The binder covered a surface of the YbjN domain-containing protein from Propionibacterium freudenreichii where a helix lies beside a β-sheet. The helix offers hydrophobic side chains and two asparagines, while the sheet mixes aromatic, aliphatic and charged residues.

Target sequence: MTLPGVTAERMQAAIVQVTEQVPAEVDGGWEVPAESNAVIRFEPPSDNGLLRVAVVSPVKIAQKDYPTVLMVFNEFNMKSTDATLYMTKVPRGTSWNVSADSFIMTADGLDEGQLIAAMRDAVDSLTKVVKMSPKTSAAWARKAD

Starting design, a 66-residue minibinder: MKFYGKPSEVKEFEYKGHDIIIETYKYNDEFPLVQVYIDGKLELVFRAEPDKIMKDALDLIDFILS

The predicted pose of the binder on its target:
């Protein structure tokens, strides 16, 4: 049985079905607004077949907290199979945005039900991360205790 | 749990009396996945900017060993 490839058209349709929003096309991918002023980004499958779903939160981590928060993220990442927490540098500052992503394997193709279910799971996981996340650098760092 | 294929890069070295293996997995994004083994045991899973992988890894290893 051969499953269909995941095309840009199928991505857009799935995003609309999963998020109930029309995504904006940004830098070769798609974005929708999320809770807490976060943004969820969808990237088409790469050469290795990985479809990326990511979230960037407006929560900022101060430079002084970076090593401690990285360790907190490591603890989460060692236990999680759904998402990976990381930090992205704020371009003109010395702070970091809290980010997370999840990958869907599409190399063998996905039918419509599989694509929707996988995308729903990824969006739900990233939404949960945002909703449960501390809102300040200090609150994140305190999780190391 | 599922990081696919072979790592894009593997570095192995001794650090503060421990055997360190750093595996880097590149996807189509800017922040590769990094896994660090300390004395054969997986201890770190994180993502970092490509030019910060070694620095972040060593900082975390220092934290674990402290």
């Amino acid at each position: 049985m051969t499953l269909p490839g995941v095309t840009a058209e199928r991505m857009q349709a799935a995003i609309v079905q999963v998020t109930e929003q029309v995504p904006a096309e940004v830098d070769g991918g798609w974005e929708v607004p999320a809770e807490s002023n976060a943004v969820i980004r969808f990237e088409p499958p790469s050469d290795n077949g990985l479809l990326r779903v990511a979230v960037v939160s407006p929560v900022k981590i101060a430079q002084k907290d970076y090593p401690t928060v990285l360790m907190v993220f490591n603890e989460f990442n060692m236990k999680s199979t759904d998402a990976t927490l990381y930090m992205t540098k704020v371009p003109r500052g010395t702070s970091w945005n809290v980010s997370a992503d999840s990958f869907i394997m599409t190399a063998d193709g996905l039918d419509e039900g599989q694509l929707i279910a996988a995308m729903r799971d990824a969006v739900d996981s990233l939404t949960k991360v945002v909703k449960m996340s501390p809102k300040t650098s200090a609150a994140w760092a305190r999780k190391a205790d | 749990m599922k990081f696919y294929g072979k790592p894009s890069e593997v570095k192995e070295f001794e650090y503060k009396g421990h055997d360190i293996i750093i595996e880097t997995y590149k996807y189509n994004d800017e922040f590769p996945l990094v896994q660090v083994y300390i004395d054969g045991k997986l201890e770190l899973v994180f993502r970092a900017e490509p030019d910060k992988i070694m620095k972040d890894a060593l900082d975390l290893i220092d934290f674990i060993l402290s």

All structures and binding effects described here were computed, and none was measured.

## Variant 1: E43P

E43P seemed, in the prediction, to diminish affinity. Binder E43, in the fourth strand, had made a backbone hydrogen bond to target N74, and with proline there the complex could not be modelled reliably. Proline lacks an amide hydrogen and restricts the backbone, so it probably disturbed the way this strand met the target helix. The starting design was retained.

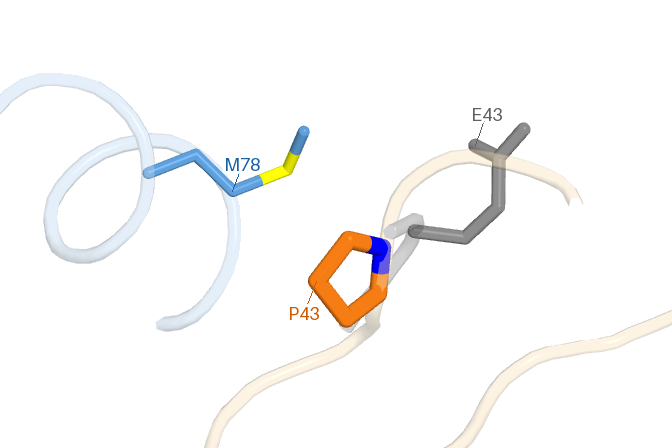
Binder mutation E43P near target M78, with the old side chain in gray, the new one in orange and the target in blue. These views use one predicted model apiece and draw its polar contacts as dashes; the description keeps to bonds found in a majority of the models.

## Variant 2: F63H

F63H was predicted to be binding-neutral and was not kept. On the binder's helix, histidine rested against target M71 as phenylalanine had, suggesting that a more polar ring could serve here. Elsewhere, binder K2 gained a hydrogen bond to the backbone of target A83, while binder I64 lost contact with target M71.

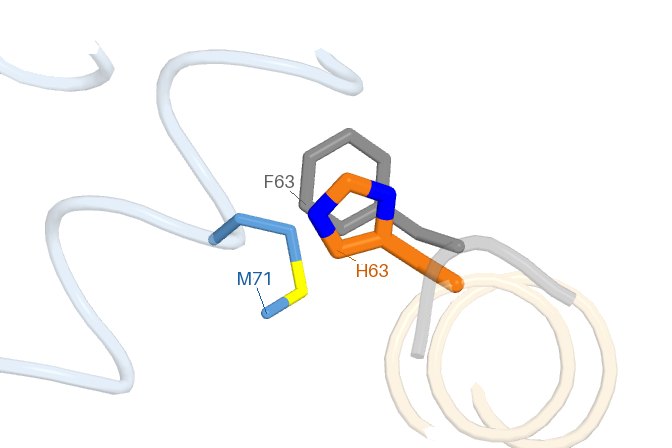
Binder mutation F63H beside target M71.

## Variant 3: M1Y/Y4D

For M1Y/Y4D, the model indicated essentially unaltered binding. In the binder's N-terminal loop, M1 had grazed target S80 and T81, and Y4 had leaned on target M105. Neither replacement held a lasting contact, so these interactions apparently contributed little to the starting design, which stayed in place.

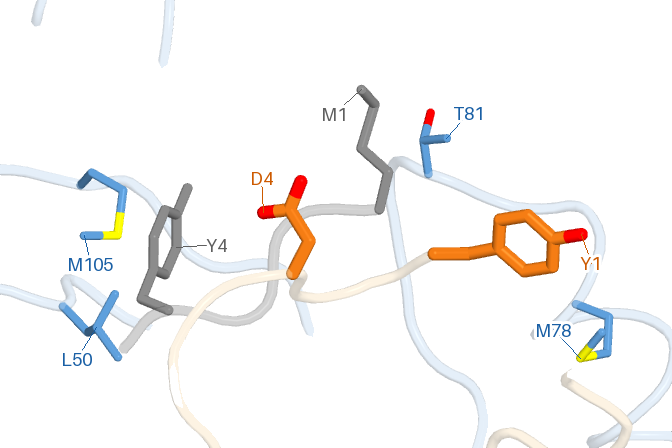
Binder mutations M1Y/Y4D with target L50, M78, T81 and M105.

## Variant 4: F31L/L44A

The F31L/L44A variant's affinity was estimated to be far higher than that of the starting design. In the binder's third strand, F31 had touched target T88, whereas L31 lay against target Y86. In the fourth strand, L44 had pressed on target N74, whereas A44 only brushed N74 and M78.

Binder Y4, R47 and K52 gained packing against target F103, D101 and Y66, respectively. Binder R47 also lost its close approach to the like-charged target R52, although binder I64 let go of target M71. The smaller side chains may have let the binder settle more comfortably, but this variant alone could not divide the credit. It became the best design so far.

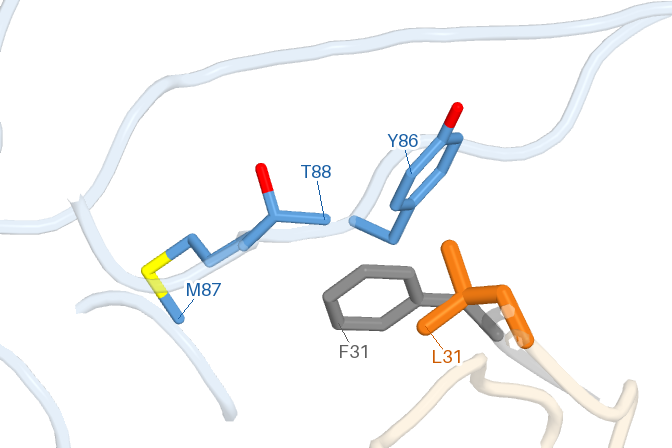
Binder mutation F31L with target Y86, M87 and T88.

## Variant 5: K52R/D59L

K52R/D59L appeared to enhance predicted affinity. On the binder's helix, R52 lay against target Y66 and W96, as lysine had. Binder D59 had scarcely reached target M71, while L59 made hydrophobic contact with target L70. Leucine plausibly suited this nonpolar patch better than a carboxylate, and arginine's flat guanidinium group often pairs well with aromatic rings. Both mutations were carried forward into the best design so far.

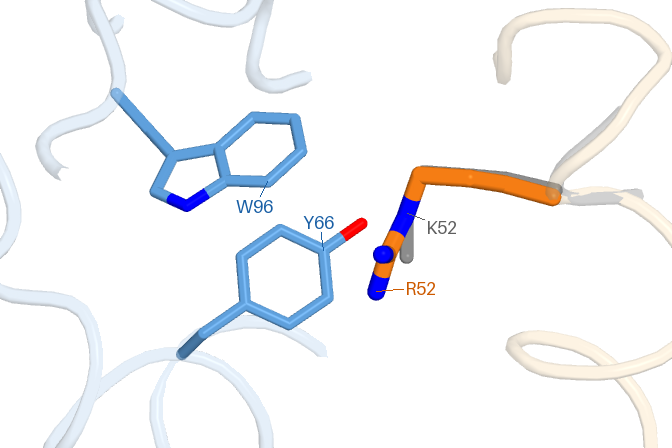
Binder mutation K52R beside target Y66 and W96.

## Variant 6: E14K/L60F

E14K/L60F was a computed loss for binding and was discarded. Position 14, in the binder's first strand, had no stable contact with either charge. On the binder's helix, F60 met the same target residues as leucine: L70, M71 and N74. The contacts therefore did not explain the loss, though the larger ring may have fitted less well.

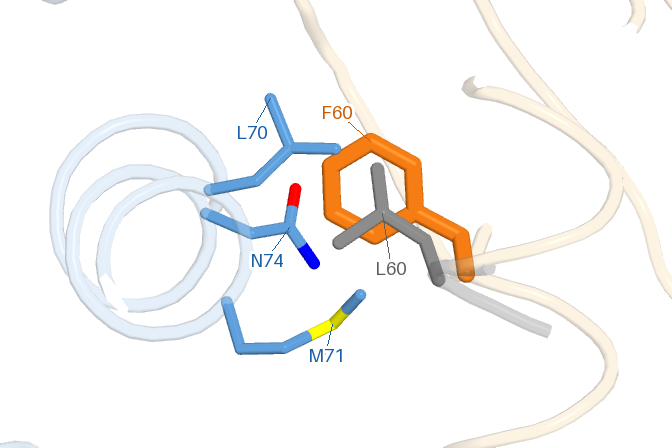
Binder mutation L60F with target L70, M71 and N74.

## Variant 7: A44L

The model reported impaired binding for A44L, so alanine stayed. Restoring the original leucine brought back its packing against target N74, and binder L59 shifted from target L70 to P67. This reversal isolated position 44 and suggested that alanine had supplied at least part of the gain in variant 4. An added contact can be costly if the side chain making it displaces the rest of the interface.

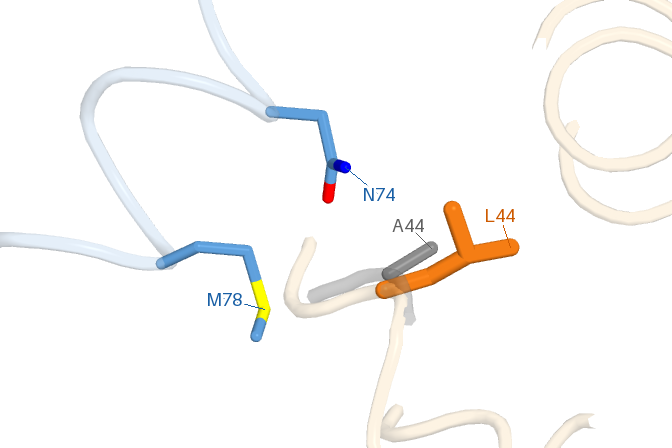
Binder mutation A44L beside target N74 and M78.

## Variant 8: E30Y/L59I

The estimated affinity of E30Y/L59I was close to that of the best design so far. Binder E30, in a loop, had formed a salt bridge with target R52 while lying near the negative target E43. Tyrosine replaced both attraction and repulsion with packing against target R52, perhaps an even trade. Binder I59 touched target P67 as well as L70, and binder M1 gained contacts with target F103, I104 and M105. Neither mutation was kept.

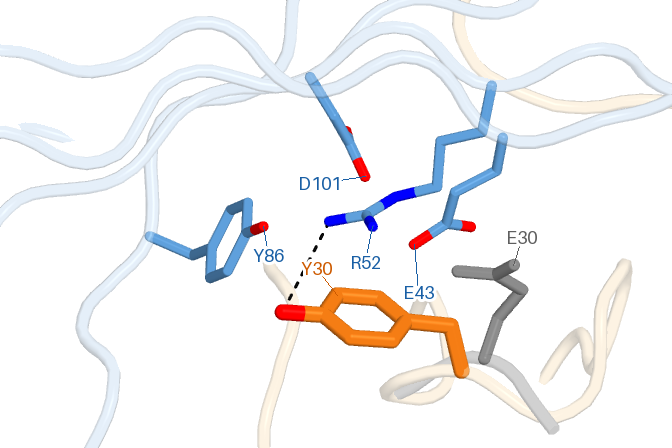
Binder mutation E30Y with target E43, R52, Y86 and D101.

## Variant 9: E43Y/I64V

E43Y/I64V seemed to leave computed affinity intact and was not adopted. Binder Y43 preserved the backbone hydrogen bond to target N74. Together with the proline result, this suggested that the backbone mattered more than the side chain here. Near the end of the binder's helix, I64 had only skimmed target N74, so the shorter valine had little to lose.

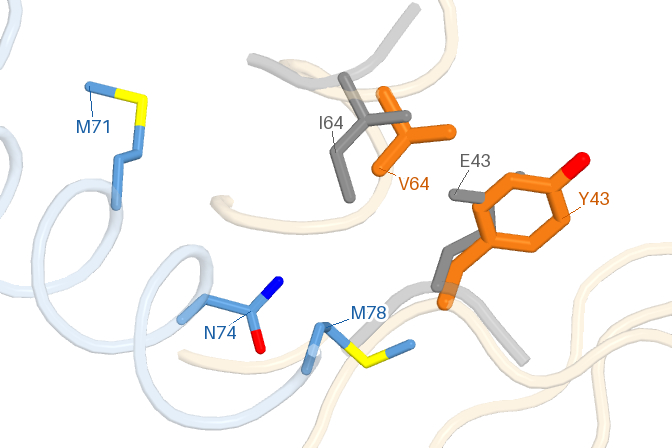
Binder mutations E43Y/I64V with target M71, N74 and M78.

## Variant 10: R52A/L60E

R52A/L60E was a predicted loss for binding. Alanine at binder position 52 gave up the contacts with target Y66 and W96. Binder E60 still reached target L70 and N74, but lost M71 and placed a charge against a largely hydrophobic patch. Either mutation could have been responsible, and both were dropped.

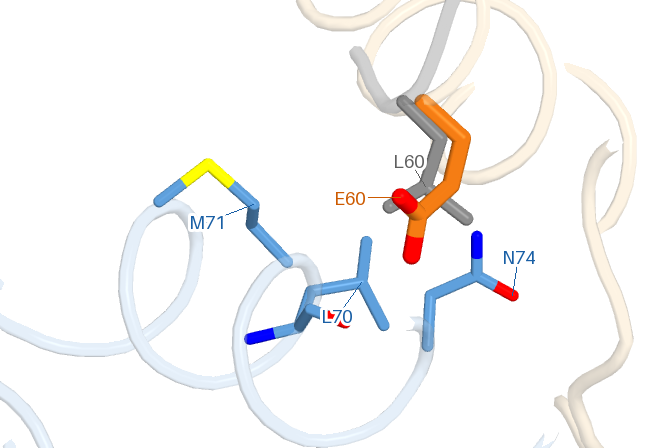
Binder mutation L60E with target L70, M71 and N74.

## Variant 11: A44S

Modelling of A44S pointed to impaired binding. Binder S44 formed a hydrogen bond to target N74, but its neighbor V45 lost its packing against target N77. A hydroxyl at an interface must give up interactions with water, and the new bond may not have repaid that cost and the lost packing. Alanine was retained.

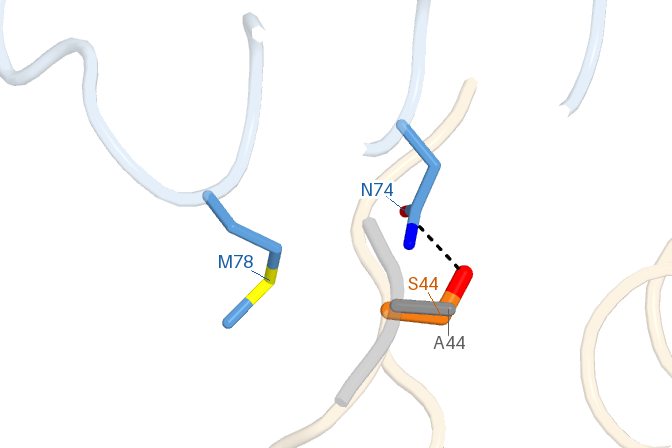
Binder mutation A44S beside target N74 and M78.

## Variant 12: E30Q

The E30Q variant's affinity was estimated to be similar to that of the best design so far. Binder Q30 gave up the salt bridge to target R52, but hydrogen-bonded to target E43 and rested on target R52 and F103. Meanwhile, binder R47 came near the positive target R52, and binder V45 lost its packing with target N77. These changes apparently balanced, and glutamate stayed.

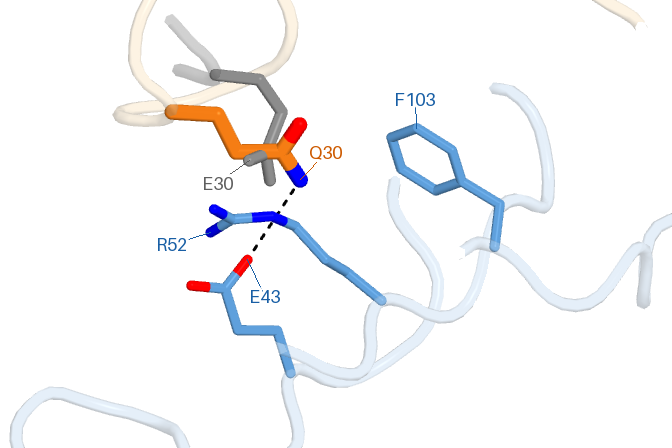
Binder mutation E30Q with target E43, R52 and F103.

## Variant 13: Y27F/F63L

Y27F/F63L appeared to diminish modelled affinity and was set aside. In the binder's second strand, F27 kept the contact with target L50 and added F103, while binder L63 still met target M71 and binder L59 gained target P67. However, binder R47 lost target F103 and approached the like charge of target R52. That shift, or the loss of the tyrosine hydroxyl or the ring at position 63, might account for the result.

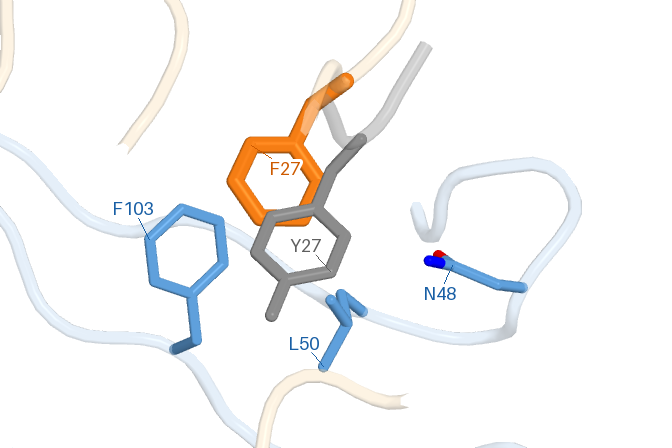
Binder mutation Y27F with target N48, L50 and F103.

## Variant 14: V45Q/R52Y

V45Q/R52Y was a large loss for predicted binding. In the binder's fourth strand, Q45 preserved the backbone hydrogen bonds to target N74 and N77 but lost valine's packing against N77. Binder Y52 held on to target W96 but not Y66. A long polar side chain may have been a poor substitute for compact, strand-favoring valine, though its effect could not be separated from the tyrosine's. Neither was kept.

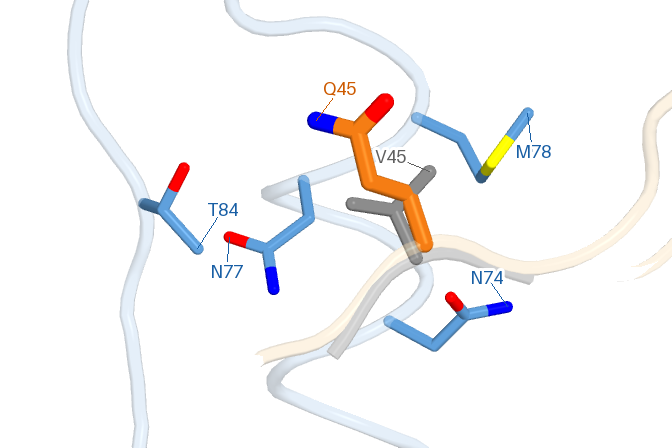
Binder mutation V45Q with target N74, N77, M78 and T84.

## Variant 15: N28S/A44T

For N28S/A44T, the model returned impaired binding, and the pair was rejected. Binder position 28, in the second strand, merely exchanged a glancing contact with target S46 for one with target E43. Binder T44 pressed against target N74, and binder R47 drew close to the positive target R52. Extra bulk at position 44 was the likelier cause, given the leucine and serine results.

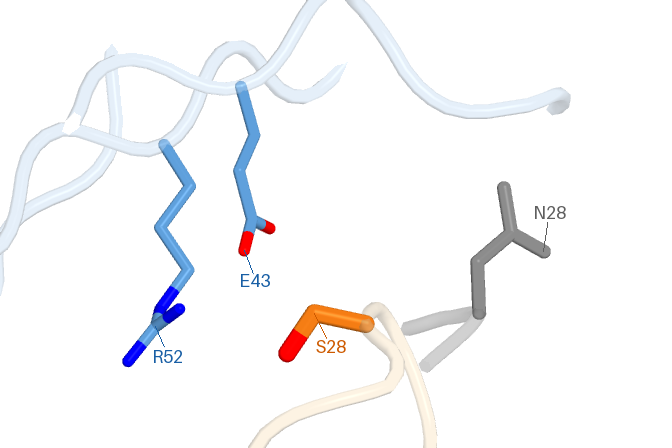
Binder mutation N28S near target E43 and R52, with the old binder laid onto the new pose.

## Variant 16: Y4E/L60F

The estimated affinity of Y4E/L60F was far lower than that of the best design so far. Binder E4 lost tyrosine's contact with target M105, while binder F60 again met target L70, M71 and N74. Both variants containing L60F had now fared poorly, casting suspicion on the ring. The larger drop here hinted that Y4 also mattered in this design, although the starting design had tolerated aspartate there. Both mutations were discarded.

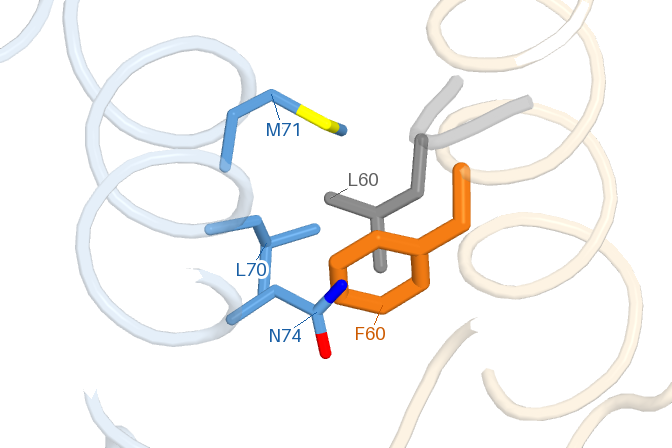
Binder mutation L60F beside target L70, M71 and N74.

## Variant 17: A44K

A44K seemed to diminish predicted affinity sharply and was not kept. Binder A44 had sat lightly against target N74 and M78, whereas lysine yielded no dependable model of the complex. There were thus no new contacts to interpret, but a long, charged side chain probably could not be accommodated so close to the target helix.

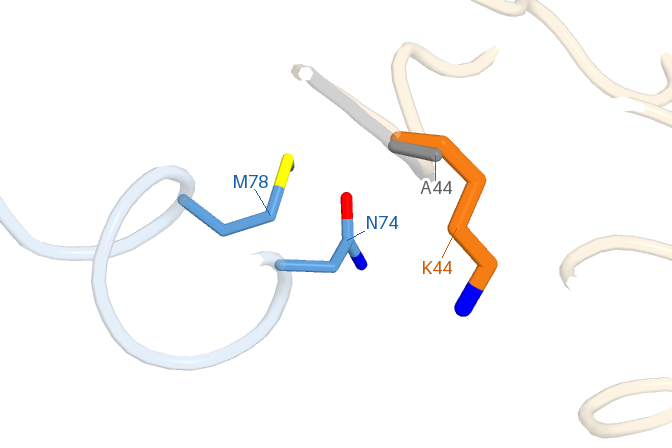
Binder mutation A44K beside target N74 and M78.

## Variant 18: P32A

P32A was a computed gain for binding and was carried forward. Neither proline nor alanine at this position in the binder's third strand made a lasting target contact, so the effect was presumably indirect. Binder Y27 left target L50 to lie against target E43 and R52, forming a hydrogen bond with that glutamate. Binder E30 was no longer close to the like-charged target E43, and binder L31 lost target Y86. Removing proline may have relaxed the strand and let nearby residues find more suitable partners.

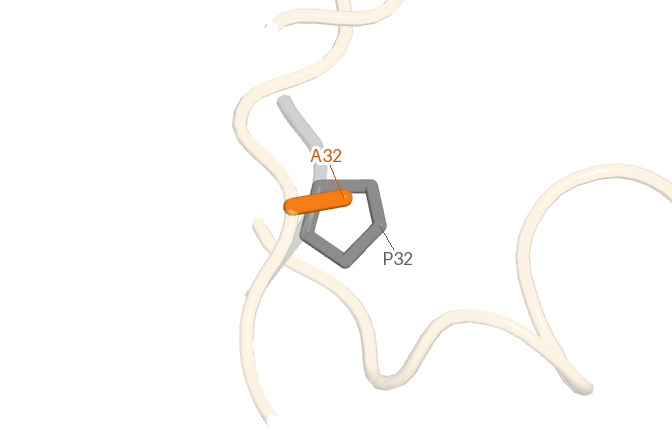
Binder mutation P32A, with no target residue near enough to be drawn.

## The resulting design

The best design overall combined F31L/P32A/L44A/K52R/D59L. It was predicted to bind far better than the starting design, and its interface was modelled with confidence.

Final sequence: MKFYGKPSEVKEFEYKGHDIIIETYKYNDELALVQVYIDGKLEAVFRAEPDRIMKDALLLIDFILS

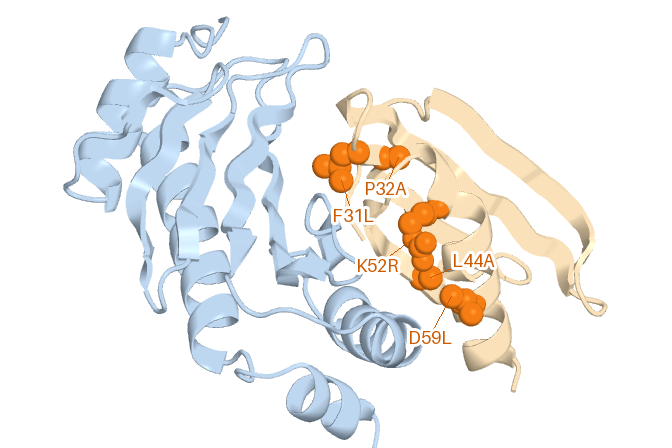
The whole final complex, with the target in pale blue, the binder in pale orange and the mutated side chains as orange spheres.

## What this target wants from a binder

The predictions favored a binder strand lying close against the target helix, with backbone hydrogen bonds from binder position 43 to target N74 and from V45 to target N74 and N77. Position 43 accepted glutamate or tyrosine, whereas position 44 did best with alanine, the smallest residue tried.

On the binder's helix, the favored arrangement placed leucines at 59 and 60 against the patch around target L70, a ring at 63 against target M71, and arginine at 52 against target Y66 and W96. Over the target's sheet, it kept binder Y4 and Y27, with leucine at 31 and alanine in place of proline at 32. Binder L42 covered target M78, binder R47 formed a salt bridge with target D101, and binder D56 hydrogen-bonded to target Y66, but these three were never varied.

The predictions argued most directly against proline at binder position 43 and larger or polar side chains at 44. Paired mutations also cautioned against glutamine at 45, alanine or tyrosine at 52, and phenylalanine or glutamate at 60. Overall, they favored side chains that let the binder sit snugly along the target helix over those that simply added contacts.